Scientist: The target is the homoprotocatechuate degradation operon regulator HpaR, from Alphaproteobacteria.

Target sequence: MAHDDTAPRGNGGPPATSRSLPIALLRAREAVMGNFRPMLADFDVTEQQWRVMRVLSEAGRLDASDLAARASILAPSLTRILKTLEDRAWVQRERDASDGRRSWLALTRSGHGLIAEVAPRSREIYDTIERRFGAERVETLLDLLNELGDAMRRD

Starting minibinder sequence: SEEEQAARDAAFAQFLLDNYDAIMNGKLDLTQDQYIEVPKVVLRFADRGEEIPGRVMDILEELVR

All structures and outcomes here are computed predictions, not measurements.

Is the binder's D29S/L43Y mutant predicted to lose affinity for the target?

Colleague: Yes, predicted affinity falls. Binder Asp29 originally forms a salt bridge with target Arg80, while Leu43, in binder helix 2, rests against target Leu26, Arg27 and Glu30. The mutant cannot be placed reliably, and neither mutation can be blamed alone.

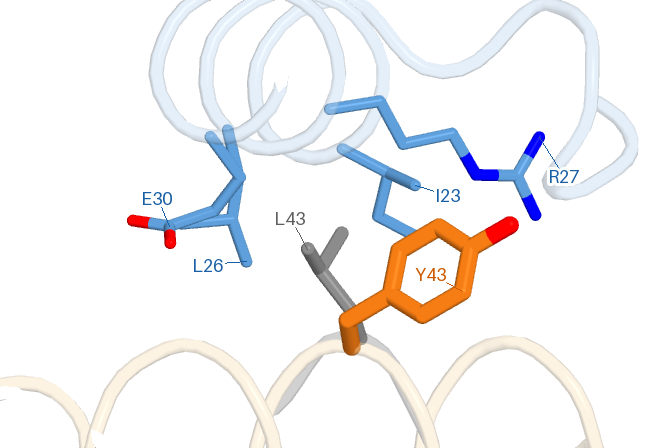
L43Y near target Ile23, Leu26, Arg27 and Glu30, with the old side chain gray, the new one orange and target residues blue. In every panel, a dashed line is a polar contact in that particular model; a bond that most other predictions lack is treated as absent in the text.

Scientist: Does Q32F/D47A retain less predicted affinity than the starting design?

Colleague: Yes, it retains less, and its placement is uncertain. In binder helix 2, Gln32 originally touches target Thr46, and Asp47 pairs with target Arg27. Alanine cannot keep that salt bridge, which may contribute.

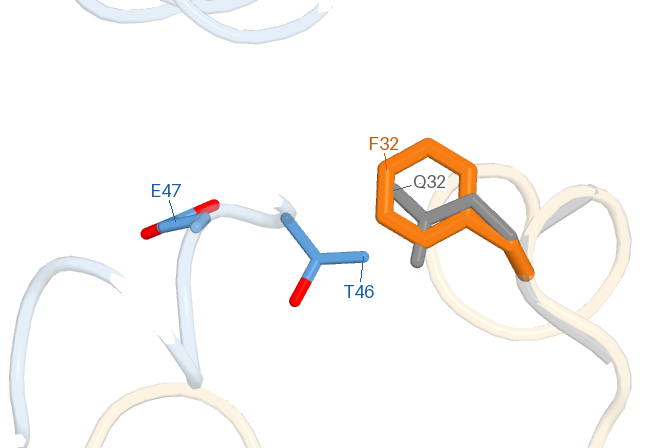
Q32F, overlaid on the earlier pose, near target Thr46 and Glu47.

Scientist: Would L43A alone bind less well than the starting design?

Colleague: Yes, less well by prediction, with no dependable binding position. Alanine is probably too short to cover target Leu26 and the hydrocarbon stems of Arg27 and Glu30 as leucine does.

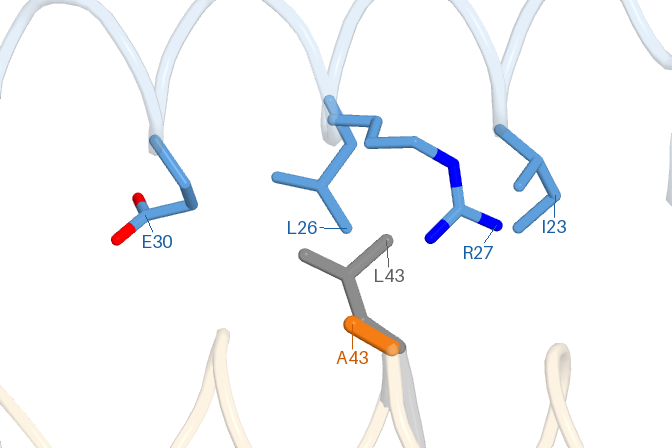
L43A, overlaid on the earlier pose, near target Ile23, Leu26, Arg27 and Glu30.

Scientist: Does N25K/R65L lose affinity?

Colleague: No, it gains predicted affinity and becomes the best design so far. Position 25, in binder helix 1, only grazes target Pro76 either way. At the binder's tip, Leu65 keeps the backbone hydrogen bond to target Arg51 but trades target Ser72 for Arg29, which binder Val64 stops touching. Removing a positive charge near those arginines may help, though neither mutation is isolated.

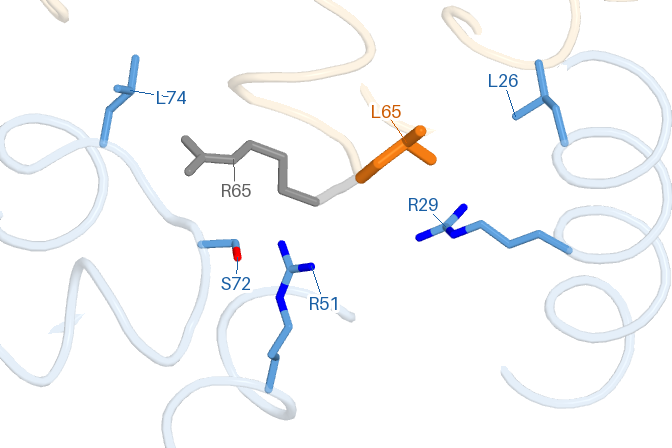
R65L near target Leu26, Arg29, Arg51, Ser72 and Leu74.

Scientist: Does adding D29E/A46L leave less affinity than the best design so far has?

Colleague: Yes, less is predicted. Binder Glu29 only brushes target Arg80, losing the salt bridge. Leu46, in binder helix 2, touches target Ile23 as alanine does, but the binder shifts and its Val42 leaves target Leu26. Either longer side chain could disturb the fit.

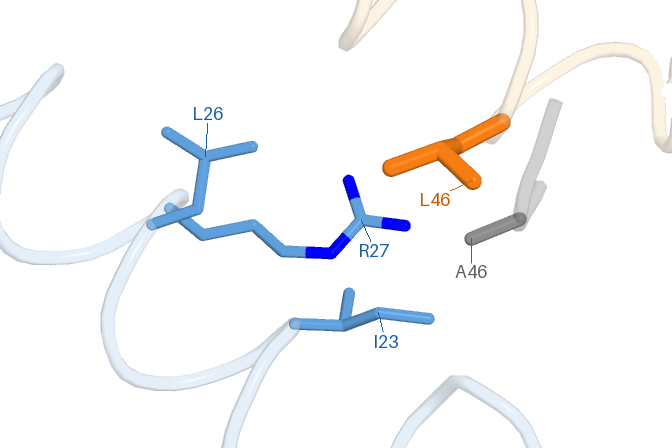
A46L near target Ile23, Leu26 and Arg27.

Scientist: Would A46G/L63V bind less well?

Colleague: Yes, predicted binding is weaker, and no clear arrangement emerges. Glycine removes the methyl group that meets target Ile23 and may loosen the helix. Leu63, in binder helix 3, normally touches target Leu74 and makes a backbone hydrogen bond to target Gln48; the shorter valine may fit poorly there.

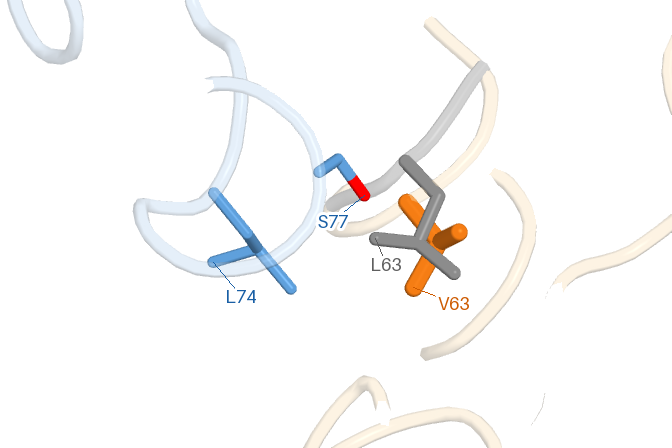
L63V near target Leu74 and Ser77.

Scientist: Does Y35F lose affinity?

Colleague: No, it makes a large predicted gain and is carried forward. Tyr35, in binder helix 2, lies against target Gln48, whereas phenylalanine meets Glu47 too. Binder Asp29 gains a hydrogen bond to target Ser77, and binder Val64 a backbone one to target Arg51. Dropping the hydroxyl, which is costly to bury without a partner, may let the ring settle better.

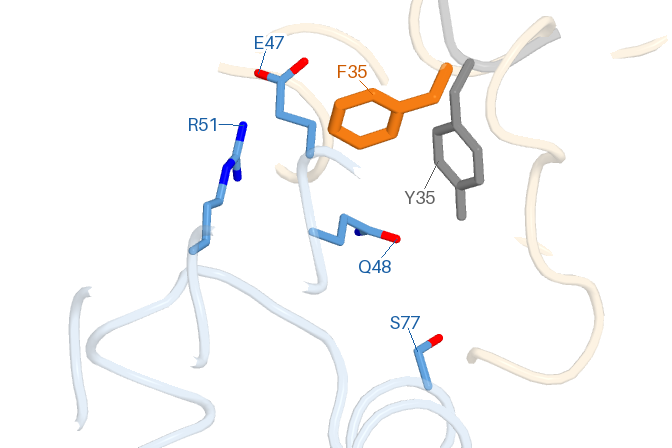
Y35F near target Glu47, Gln48, Arg51 and Ser77.

Scientist: Does M24Y/P39H retain less affinity than the best design so far?

Colleague: Yes, far less is expected, with no trustworthy placement. Beforehand, Met24 in binder helix 1 skims target Leu74, and Pro39 in helix 2 sits against target Glu30. Histidine may crowd the space that compact proline fills, though tyrosine could also contribute.

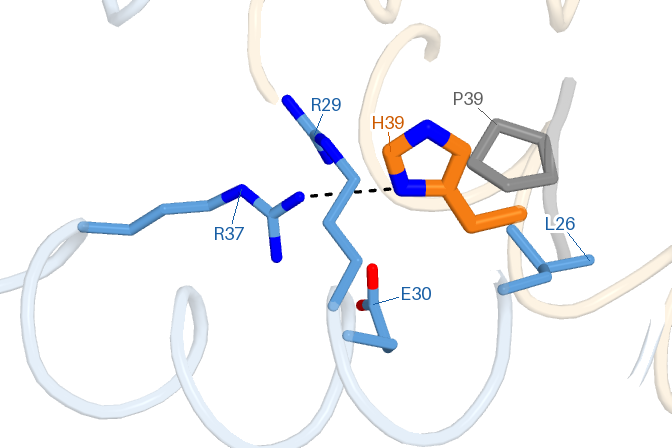
P39H near target Leu26, Arg29, Glu30 and Arg37.

Scientist: Would E61Q bind less well?

Colleague: No, it is predicted to bind about as well. Neither side chain at this position in binder helix 3 makes lasting contact with the target, so the charge seems to matter little. The binder keeps Glu61.

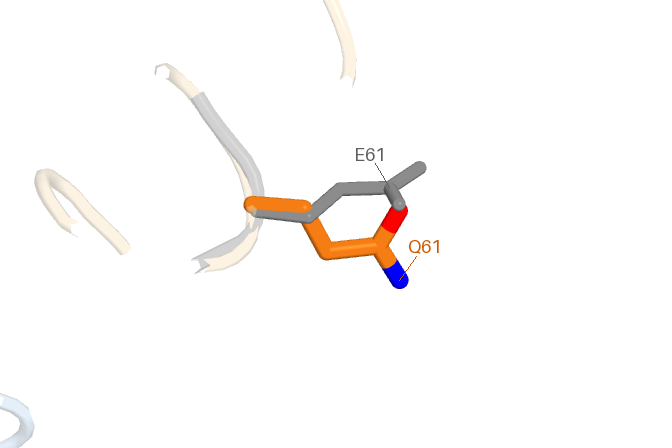
E61Q, with no target residue close enough to draw.

Scientist: Does D29E/K40H lose affinity?

Colleague: Yes, the predicted loss is large. Binder Glu29 keeps the salt bridge to target Arg80 but loses the bond to Ser77. His40, in binder helix 2, hydrogen-bonds to target Glu30, which lysine hardly reaches. The binder shifts and gains other contacts, but its Phe35 leaves target Glu47 and its Val64 loses target Arg51. The new contacts apparently fail to compensate.

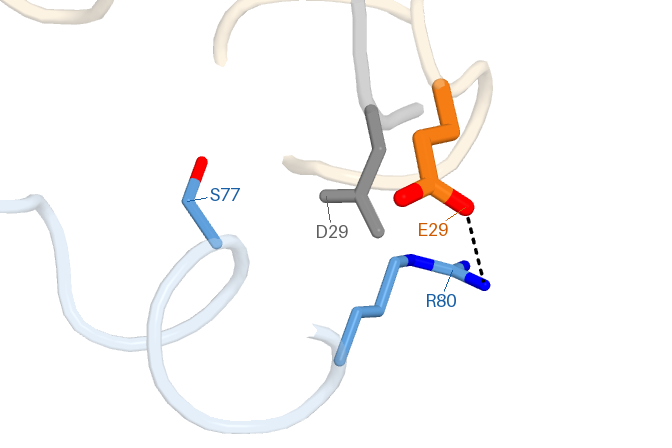
D29E near target Ser77 and Arg80.

Scientist: Does K27D/V41A retain less affinity?

Colleague: No, it holds more in the prediction, and both mutations are kept. In the binder's loop, Lys27 has no stable target contact, while Asp27 just reaches target Arg80, so the charge reversal may be favorable. Position 41, in binder helix 2, has no regular partner either way, and binder Lys40 now lies near the like-charged target Arg37. These contacts don't fully explain the gain.

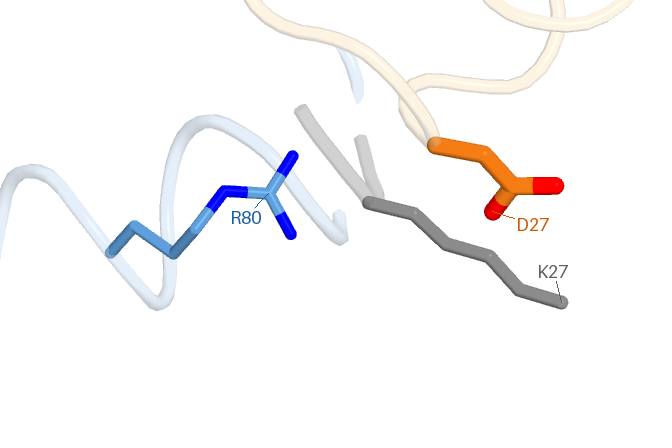
K27D near target Arg80.

Scientist: Would L43W/G54W bind less well than the best design so far?

Colleague: Yes, modelled binding is far weaker, and the geometry is unresolved. Gly54, in binder helix 3, has no persistent target contact to lose. Tryptophan may be too bulky for binder Leu43's place against target Leu26, Arg27 and Glu30, but the effects aren't separated.

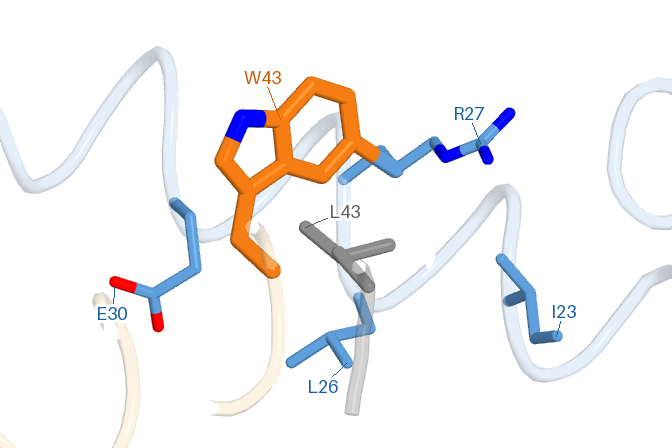
L43W near target Ile23, Leu26, Arg27 and Glu30.

Scientist: Does E61S/V64R lose affinity?

Colleague: Yes, predicted affinity drops sharply. Binder position 61 still lacks a steady partner. Arg64, also in helix 3, touches target Ser72 but lacks valine's backbone bond to target Arg51. The binder moves, losing its Gln32 bond to target Glu47's backbone and its Leu63 and Leu65 contacts with target Leu74 and Arg29. A long, positive side chain may be unwelcome near these arginines.

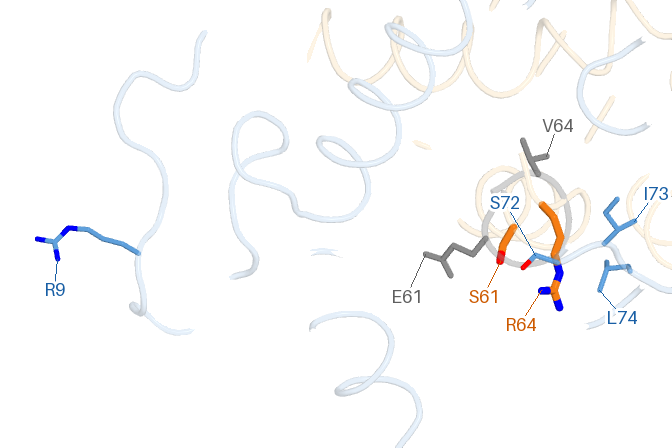
V64R and E61S with target Arg9, Ser72, Ile73 and Leu74.

Scientist: Does L43K/E51D retain less affinity?

Colleague: Yes, much less is predicted, without a convincing docking position. Glu51, in a binder loop, has no consistent target contact beforehand. Lysine at binder position 43 would put positive charge beside target Leu26 and Arg27, plausibly a poor substitute for leucine's nonpolar surface.

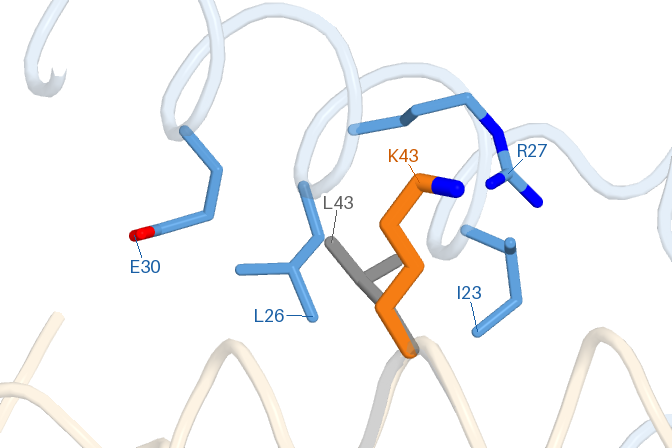
L43K, overlaid on the earlier pose, near target Ile23, Leu26, Arg27 and Glu30.

Scientist: Would K40I/R55G bind less well?

Colleague: Yes, it is expected to bind less well. Binder Ile40 removes the like charge near target Arg37 and grazes Glu30, yet binder Gln32 loses its bond to target Glu47. Binder position 55 has no lasting target contact either way. Glycine there might destabilize helix 3, but the contacts leave the cause open.

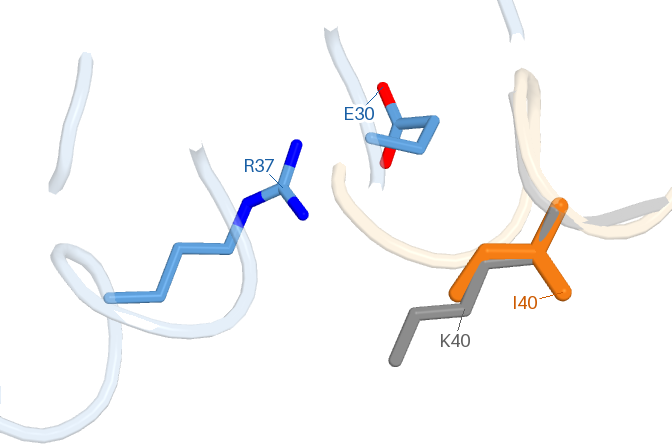
K40I near target Glu30 and Arg37.

Scientist: Does M24F/A46L lose affinity?

Colleague: Yes, the computed loss is large. Binder Phe24 gives up methionine's faint contact with target Leu74, while binder Leu46 still meets target Ile23. The binder shifts, breaking its Asp29 and Gln32 hydrogen bonds to target Ser77 and Glu47. Binder Val42 leaves target Leu26, as in the earlier A46L mutant, suggesting that leucine pushes the helix out of place.

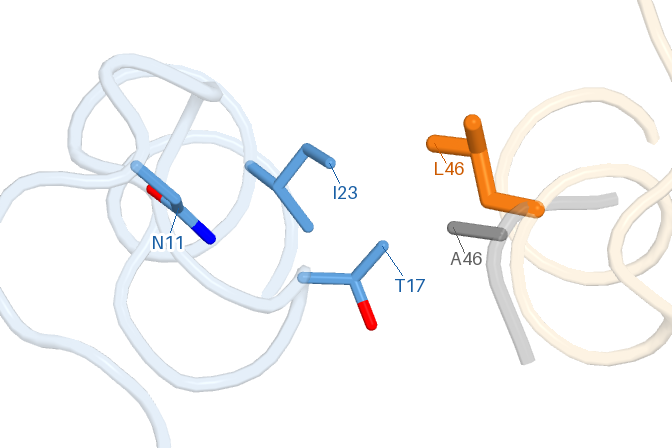
A46L near target Asn11, Thr17 and Ile23.

Scientist: Does Q32R/L65F retain less affinity?

Colleague: Yes, far less by prediction. Binder Arg32 still touches target Thr46 but exchanges the Glu47 backbone bond for a salt bridge with target Asp44. Binder Phe65 keeps target Arg29, adding Leu26 and a backbone bond to Arg51. However, the binder moves, and its Asp29 and Phe35 lose target Ser77 and Glu47, respectively. The larger side chains may gain local contacts at the expense of overall fit.

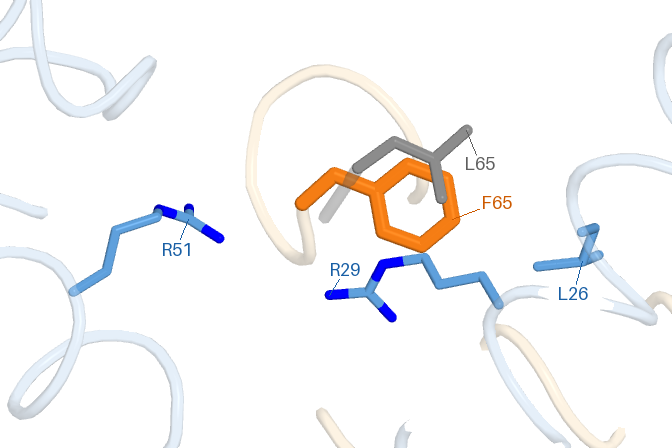
L65F near target Leu26, Arg29 and Arg51.

Scientist: Would M24D/L43D bind less well?

Colleague: Yes, predicted binding is much weaker, with no reliable placement. Charges replace binder Met24, which skims target Leu74, and binder Leu43, which covers target Leu26, Arg27 and Glu30. Aspartate at 43 probably sacrifices nonpolar packing and may repel that glutamate.

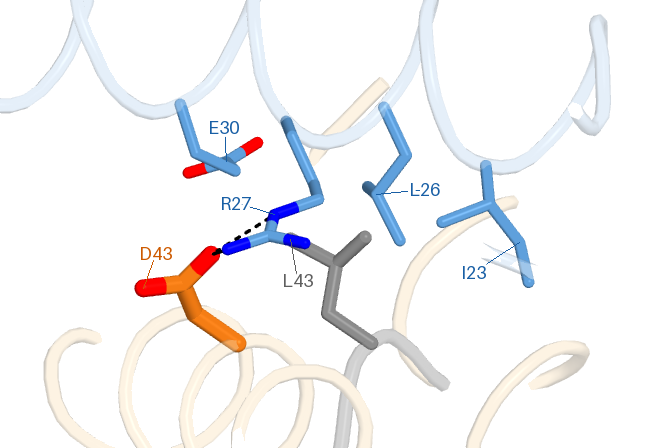
L43D near target Ile23, Leu26, Arg27 and Glu30.

Scientist: Which design is best overall?

Colleague: The one carrying N25K, K27D, Y35F, V41A and R65L. It is predicted to bind far better than the start, with a confidently modelled interface.

Final sequence: SEEEQAARDAAFAQFLLDNYDAIMKGDLDLTQDQFIEVPKAVLRFADRGEEIPGRVMDILEELVL

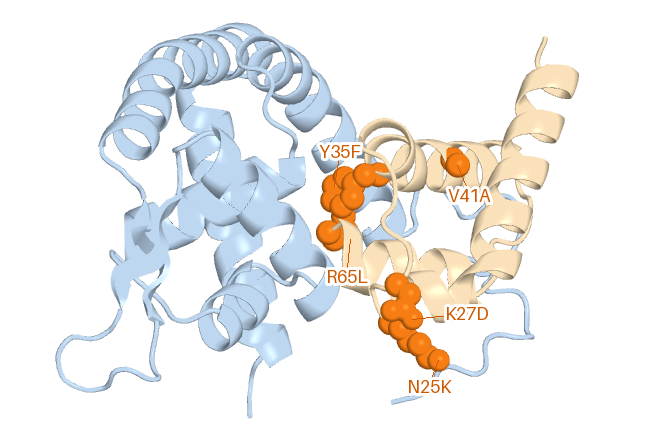
The final complex, with the target pale blue, the binder pale orange and side chains that differ from the start as orange spheres.

Scientist: What does this target want from a binder?

Colleague: The predictions favor a closely fitting nonpolar face on binder helix 2: Phe35 against target Glu47 and Gln48, Ile36 against target Arg37, Pro39 against target Glu30, Val42 and Leu43 against target Leu26, and a small Ala46 against target Ile23. Binder leucines 60, 63 and 65 extend that surface to target Leu26, Leu74 and Arg29, respectively.

Around it, they favor short acidic side chains facing arginines, with binder Asp29 meeting target Arg80 and Ser77, and binder Asp47 meeting target Arg27. Binder Gln32 hydrogen-bonds to target Glu47's backbone, and the backbones of binder Gly26 and Val64 bond to target Arg80 and Arg51.

They disfavor a hydroxyl on the binder's ring at 35 and shrinking its Leu43. Less directly, since the evidence comes from paired mutations, they argue against aromatic or charged residues at 43, longer side chains at 29 or 46, and arginine at 64. Mutants that add contacts but shift the whole binder are predicted to bind worse.